# Mutations in an antibody Fv against a bacterial DUF4258 protein

The target was a bacterial DUF4258 domain-containing protein, possibly a single domain of it.

Target sequence: MPYVLTAHAADAMEKRNIRREWLESVLVAPGRKSPDLVDSSLEHWLRIIPEHDNRVLRVIVNIQANPLRVVTLYFDRTVRGQL

Starting Fv, with heavy (H:) and light (L:) chains each numbered sequentially: VH: EVQLQESGPSLVKPSQTLSLTCSVTGDSITSNPWSWIRKFPGNKLEYMGYIYNARNINYHPSLKSRISITRDTSKNQYYLQLNSVTTEDTATYYCARLLGSYWGQGTSVTVSS VL: DIVLTQSPATLSVTPGDSVSLSCRASQSVEALVHWYQQKSHESPRLLIKYSFLRDSGIPSRFSGSGSGTDFTLSINSVETEDFGMYFCQQVLGKVYTFGGGTKLEIK

Computed backbone of the complex, before any changes:
């Protein structure tokens, strides 16, 4: 699946040590998708990352962009264990 | 063009129930979540809750015991019910698409004896 | 609970000045901050999503930055139409807290 990162998303991955393989696992096989609550072009794609203590990686993507655009991403502590 | 319009009473007595209607045109209320947000005197904004559908409703924890948000898809309207109001519920009430991508014009509600 | 503190409470400027408005969160909210503008006698308008992403139709003189706990809305060369209230909102979790606002007024 082709995708691009915003400069912000690329910076977030570097500063927070988010591995590209984790991002790509979410994009290939998200465990949950939900709509964004302010921008209808955005979705939230979530997946448990077993090799990182089963933390949930949330990826905010622009699904109307071609290629898919990753806007930002982070490990979401508020939904840990709830996926 | 999406438009939201609040309607309801401008004056409610303490201990009564505040009931407001949001009428939506230019979009279907089934296509995304719809919120209620209020602004107190002194410019403090408070998110109150949203409804997406019968199984996906969110309420601010401080209001959970007395708030109800419902909808009527045939009228393309959704509703706020706030029970047991006090003077501290005096505010301008807004309906909003999502958490605020579009806002209604707001309706001023005063809670007073 | 996550508290958002906006500063200053009031910012008095002359049109043409460049300004920065601060929003600080009591705990990390990642990049999950939105900014709204509310002019006198108008409803709020969404300006910035996710700390940095301008909403459609928002002039490029508005920009946002920050992640974690410190967030900034910048207005490069304030225009007379920009005076009013500015609110930040955090959207981590499901409580969606607003800051107390900054009033931008003419000097």
């Amino acid at each position: 699946m082709p995708y691009v990162l915003t400069a912000h998303a690329a910076d977030a991955m570097e500063k927070r040590n988010i591995r590209r393989e984790w991002l790509e696992s979410v994009l290939v096989a998200p465990g949950r998708k939900s709509p964004d609550l302010v921008d209808s072009s955005l979705e939230h794609w979530l997946r448990i990352i077993p090799e990182h203590d089963n933390r949930v990686l949330r990826v905010i993507v622009n699904i109307q962009a071609n290629p898919l655009r990753v806007v930002t991403l982070y490990f979401d502590r508020t939904v840990r264990g709830q996926l | 063009e999406v438009q939201l319009q609040e309607s309801g009473p401008s004056l409610v007595k303490p201990s009564q129930t505040l009931s407001l209607t949001c009428s939506v045109t230019g979009d279907s209320i089934t296509s995304n979540p719809w919120s209620w947000i209020r602004k107190f005197p002194g410019n403090k904004l408070e998110y109150m809750g949203y409804i997406y559908n019968a199984r996906n409703i969110n309420y601010h924890p401080s209001l959970k015991s007395r708030i109800s948000i419902t909808r009527d898809t045939s009228k393309n309207q959704y509703y706020l019910q706030l029970n047991s109001v006090t003077t501290e519920d005096t505010a301008t009430y807004y309906c909003a698409r999502l958490l605020g991508s579009y806002w209604g014009q707001g309706t001023s509600v005063t809670v007073s004896s | 609970d996550i508290v958002l503190t906006q500063s200053p409470a009031t910012l008095s400027v002359t049109p043409g000045d460049s300004v920065s408005l601060s929003c600080r969160a009591s705990q990390s909210v990642e990049a999950l901050v939105h900014w709204y503008q509310q002019k006198s006698h108008e409803s709020p308008r969404l300006l910035i999503k996710y700390s940095f992403l301008r909403d459609s139709g928002i002039p490029s003189r508005f920009s946002g930055s920050g992640s974690g706990t410190d967030f900034t809305l910048s207005i490069n060369s304030v225009e007379t139409e920009d005076f009013g209230m500015y609110f930040c909102q955090q959207v981590l979790g499901k409580v969606y807290t607003f800051g107390g606002g900054t009033k931008l007024e003419i000097k």

All structures were modelled, so every effect on binding is a prediction, not a measurement.

## Trial 1: H:Tyr52 and H:Leu99

With tryptophan in place of H:Tyr52 (CDR-H2) and isoleucine in place of H:Leu99 (CDR-H3), predicted binding was stronger than for the starting design. The tyrosine had rested against target Pro35, whereas the tryptophan made no consistent contact. Isoleucine preserved leucine's packing and main-chain hydrogen bond with target Leu37. Elsewhere, L:Leu46 gained contact with target Val38 and L:Phe52 with Val71, while L:Tyr96 lost Leu37. Neither mutation could be credited alone, and both were carried forward in the template, the best design so far.

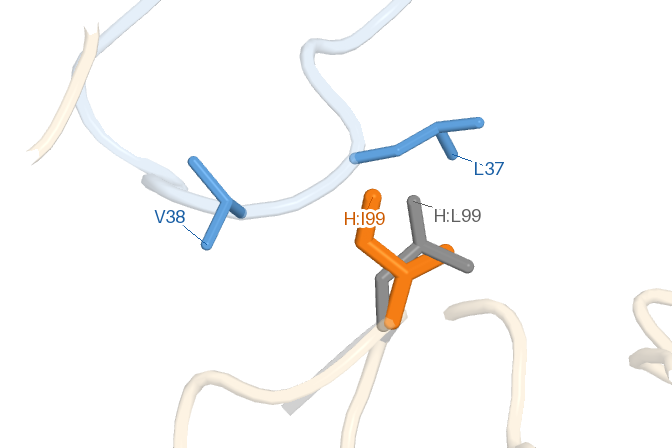
Isoleucine in place of H:Leu99 near target Leu37 and Val38, with the old side chain gray, the new one orange and target residues blue. Throughout, dashed lines are the polar contacts of just the one model drawn; the text goes by what most predictions agree on, which may be fewer bonds.

## Trial 2: H:Ile99

Tyrosine in place of H:Ile99 gave a far poorer predicted binder than the template. The Fv adopted a different pose, in which the tyrosine lay against target Glu21 and Glu51 and hydrogen-bonded to the latter. The ring may have been too bulky for the original site at Leu37.

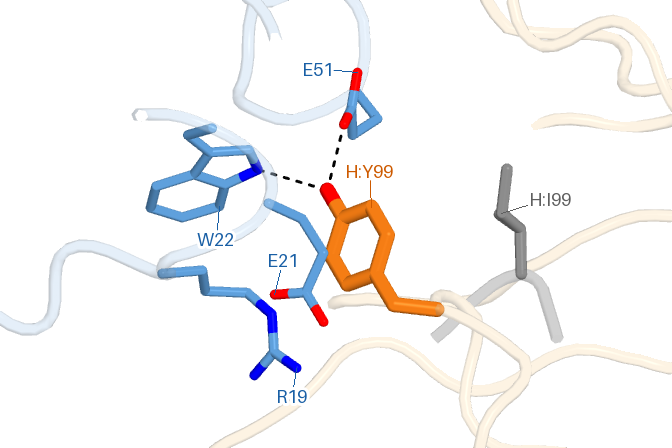
Tyrosine in place of H:Ile99, with the old binder laid onto the new pose, near target Arg19, Glu21, Trp22 and Glu51.

## Trial 3: H:Ile99

Valine in place of H:Ile99 sent computed binding sharply down. The Fv could not be placed reliably. Valine is branched like isoleucine but one carbon smaller, suggesting that the site at target Leu37 needed a closely matched side chain.

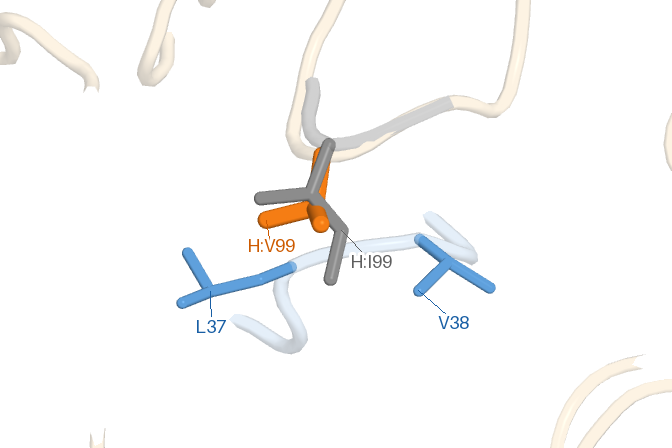
Valine in place of H:Ile99, near target Leu37 and Val38.

## Trial 4: L:Leu32

With isoleucine in place of L:Leu32 (CDR-L1), the design was predicted to bind worse. Both residues lay against Tyr74 on a target strand, so the contacts did not explain the decline. The template kept leucine.

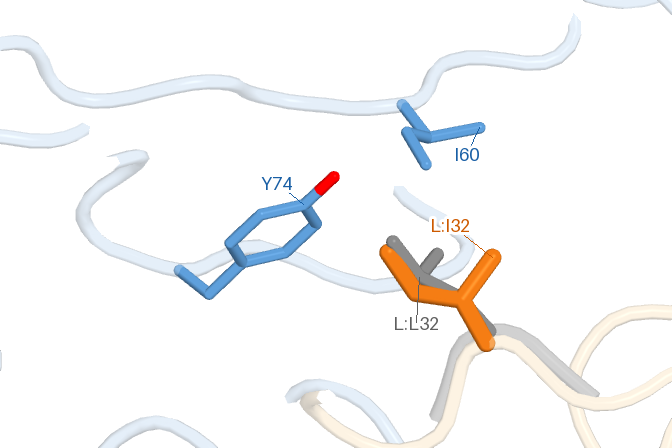
Isoleucine in place of L:Leu32, near target Ile60 and Tyr74.

## Trial 5: H:Pro33

Isoleucine in place of H:Pro33 (CDR-H1) left predicted binding essentially unchanged. Proline had packed against target Leu37, while isoleucine only grazed Pro35 and Leu37. The position appeared to tolerate looser contact, but proline was retained.

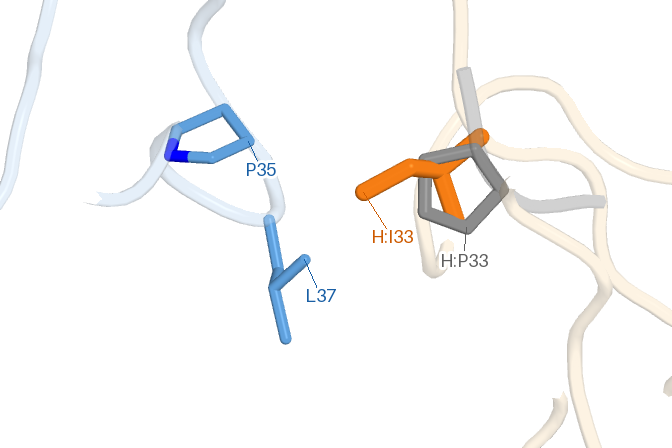
Isoleucine in place of H:Pro33, near target Pro35 and Leu37.

## Trial 6: L:Leu92

The modelled interface deteriorated severely with valine in place of L:Leu92 (CDR-L3). Leucine had nestled against target Tyr74 and Thr78, whereas the variant had no dependable pose. Valine's shorter, differently branched side chain may have fitted that surface poorly.

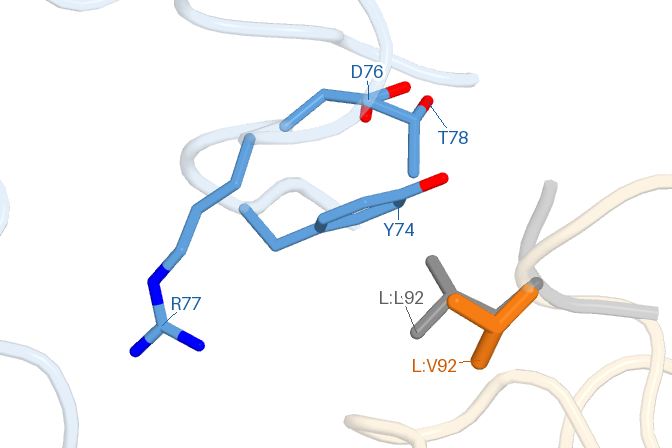
Valine in place of L:Leu92, near target Tyr74, Asp76, Arg77 and Thr78.

## Trial 7: H:Tyr50

Alanine in place of H:Tyr50 (CDR-H2) made predicted binding much weaker. In the template, the tyrosine contacted target Leu37; without it, the binding mode was uncertain. Removing the ring probably took away hydrophobic cover for Leu37, support for neighboring binder loops, or both.

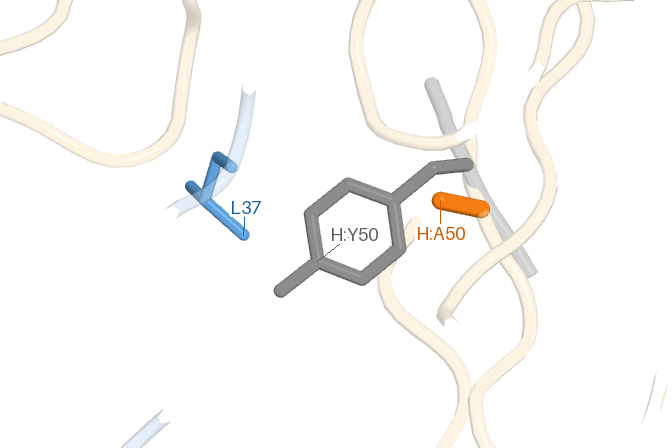
Alanine in place of H:Tyr50, near target Leu37.

## Trial 8: L:Glu30

Arginine in place of L:Glu30 (CDR-L1) produced a much poorer predicted binder. Glutamate had formed a salt bridge with Arg16 on a target helix and leaned against Tyr74. The variant could not be positioned with confidence, plausibly because charge reversal turned attraction to Arg16 into repulsion.

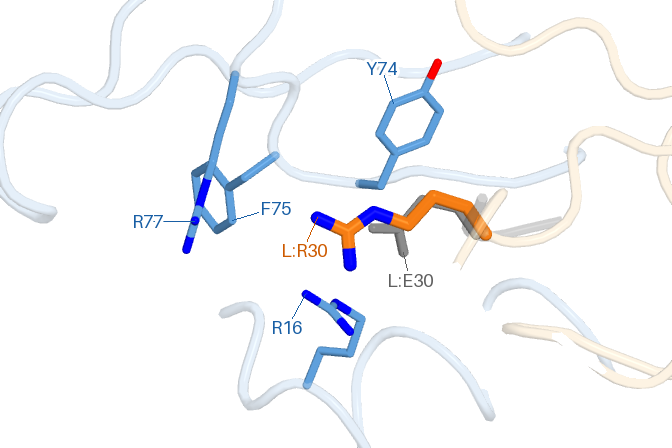
Arginine in place of L:Glu30, near target Arg16, Tyr74, Phe75 and Arg77.

## Trial 9: L:Leu92

Computed binding went far down with tyrosine in place of L:Leu92. No reliable pose emerged. Since both a smaller and a larger residue fared badly, the surface at target Tyr74 and Thr78 seemed to favor leucine's size and shape.

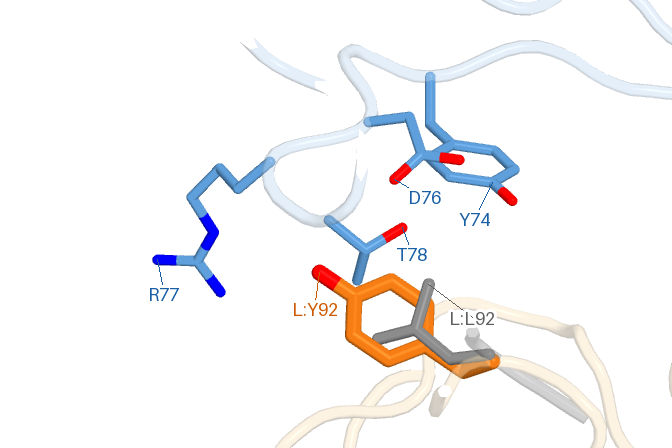
Tyrosine in place of L:Leu92, near target Tyr74, Asp76, Arg77 and Thr78.

## Trial 10: H:Leu98

With glycine in place of H:Leu98 (CDR-H3), the modelled interface improved. Leucine had contacted target Leu37 and Val38, while glycine merely brushed Leu37, so added contact at this position was not the cause. Removing the side chain may have relieved crowding or let CDR-H3 settle against the target loop. This design became the template.

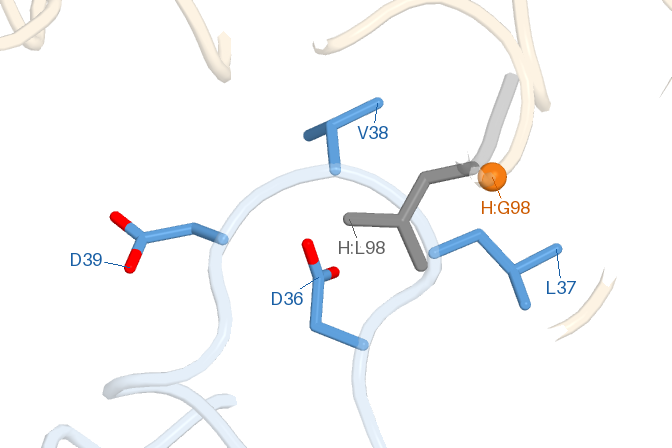
Glycine in place of H:Leu98, near target Asp36, Leu37, Val38 and Asp39.

## Trial 11: H:Asn32

Lysine in place of H:Asn32 (CDR-H1) gave a better predicted binder. Neither residue engaged the target consistently, leaving the gain unexplained by direct contacts. The lysine was carried into the template.

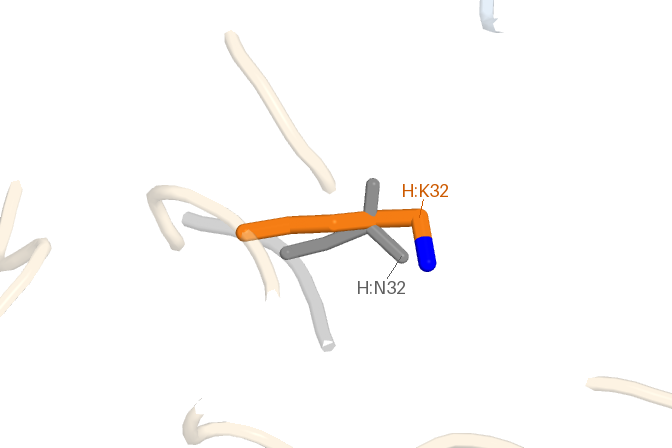
Lysine in place of H:Asn32, with no target residue close enough to be drawn.

## Trial 12: L:Leu32

Isoleucine in place of L:Leu32, now on the updated template, was predicted to bind far worse. As in trial 4, contact with target Tyr74 persisted. The repeated decline suggested that branching next to the backbone suited this position poorly, although the contacts revealed no cause.

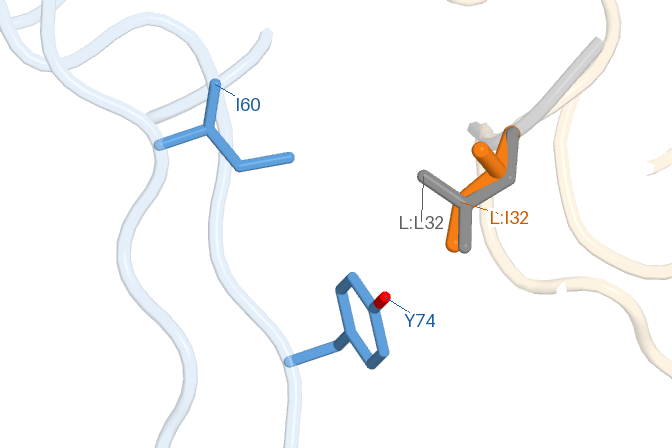
Isoleucine in place of L:Leu32, near target Ile60 and Tyr74.

## Trial 13: L:Leu53

Computed binding held about level with methionine in place of L:Leu53 (CDR-L2). Leucine had only skimmed target Asp39, Leu42 and Val71, whereas the more flexible methionine settled against Val71. This firmer contact brought no evident benefit, and leucine stayed.

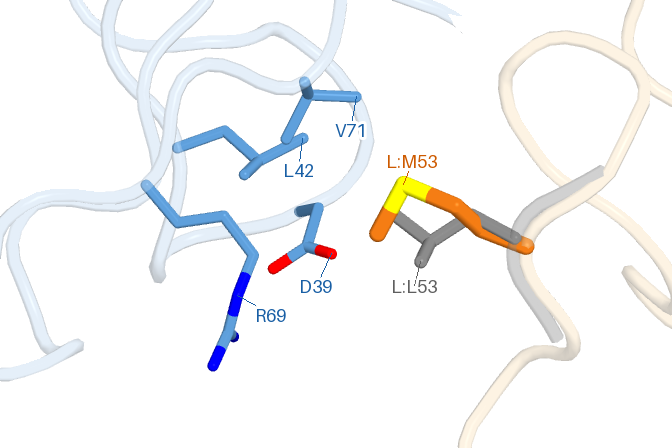
Methionine in place of L:Leu53, near target Asp39, Leu42, Arg69 and Val71.

## Trial 14: H:Trp52 and H:Arg55

Phenylalanine in place of H:Trp52 and glycine in place of H:Arg55, both in CDR-H2, left predicted binding about the same. In this template the tryptophan reached target Pro35 and Leu37; the smaller ring kept only Pro35. Neither residue at H:55 made lasting contact. Unless the effects cancelled, both positions had some latitude. Neither mutation was adopted.

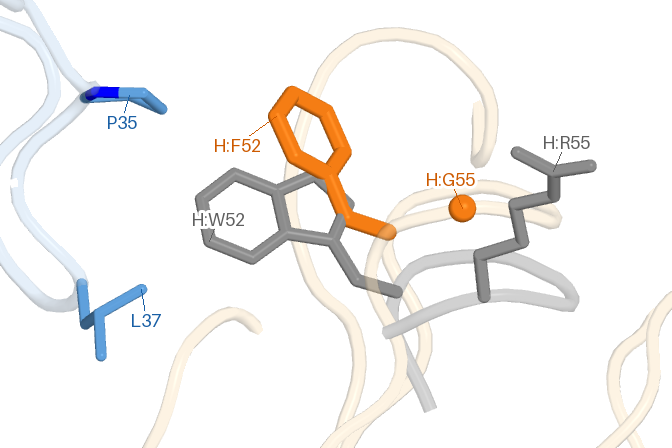
Phenylalanine in place of H:Trp52 and glycine in place of H:Arg55, shown with target Pro35 and Leu37.

## Trial 15: H:Pro33 and H:Ile99

With serine in place of H:Pro33 and tryptophan in place of H:Ile99, predicted binding was far weaker. Serine touched target Leu37 more lightly than proline had. Tryptophan kept isoleucine's contacts with Leu37 and Val38 but lost the main-chain hydrogen bond, and H:Ser101 lost contact with Val38. The bulky ring may have displaced the CDR-H3 backbone, though the two effects could not be separated. The template was unchanged.

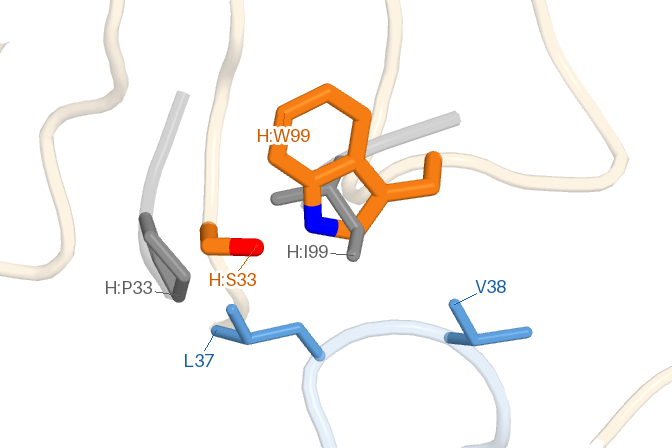
Tryptophan in place of H:Ile99 and serine in place of H:Pro33, near target Leu37 and Val38.

## Final design

The best design was the template from trial 11, carrying H:Lys32, H:Trp52, H:Gly98 and H:Ile99. It was a far better predicted binder than the starting Fv, with a confidently modelled interface.

Final sequence: VH: EVQLQESGPSLVKPSQTLSLTCSVTGDSITSKPWSWIRKFPGNKLEYMGYIWNARNINYHPSLKSRISITRDTSKNQYYLQLNSVTTEDTATYYCARGIGSYWGQGTSVTVSS VL: DIVLTQSPATLSVTPGDSVSLSCRASQSVEALVHWYQQKSHESPRLLIKYSFLRDSGIPSRFSGSGSGTDFTLSINSVETEDFGMYFCQQVLGKVYTFGGGTKLEIK

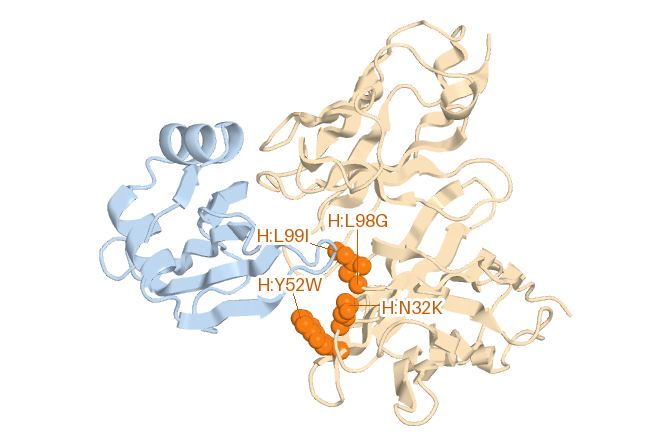
The final complex, with the target pale blue, the binder pale orange and side chains that differ from the start as orange spheres.

## What the predictions favor

At the target's Leu37–Val38 loop, the predictions favored a medium-sized aliphatic residue at H:99, with its backbone hydrogen-bonded to Leu37. Isoleucine served well, whereas designs with valine or an aromatic residue there fared much worse. They also favored glycine over leucine at H:98 and tyrosine over alanine at H:50. Proline or isoleucine at H:33 and an aromatic ring at H:52 were tolerated, and lysine at H:32 helped without steady contact.

Around target Tyr74, the predictions favored leucine at both L:32 and L:92, and an acidic residue at L:30 facing Arg16. Charge reversal at L:30 and even conservative replacements of these leucines were unfavorable.

Other light-chain contacts persisted but were not tested by mutation. L:Gln27 and L:Ser28 hydrogen-bonded to target Arg77, L:His34 met Val38, framework L:Lys49 paired with Asp39, L:Tyr50 hydrogen-bonded to Asp36 and His44, and L:Phe52 lay against His8. Overall, the models favored closely fitted hydrophobic side chains at target Leu37 and Tyr74, flanked by complementary charges and hydrogen bonds, over added bulk.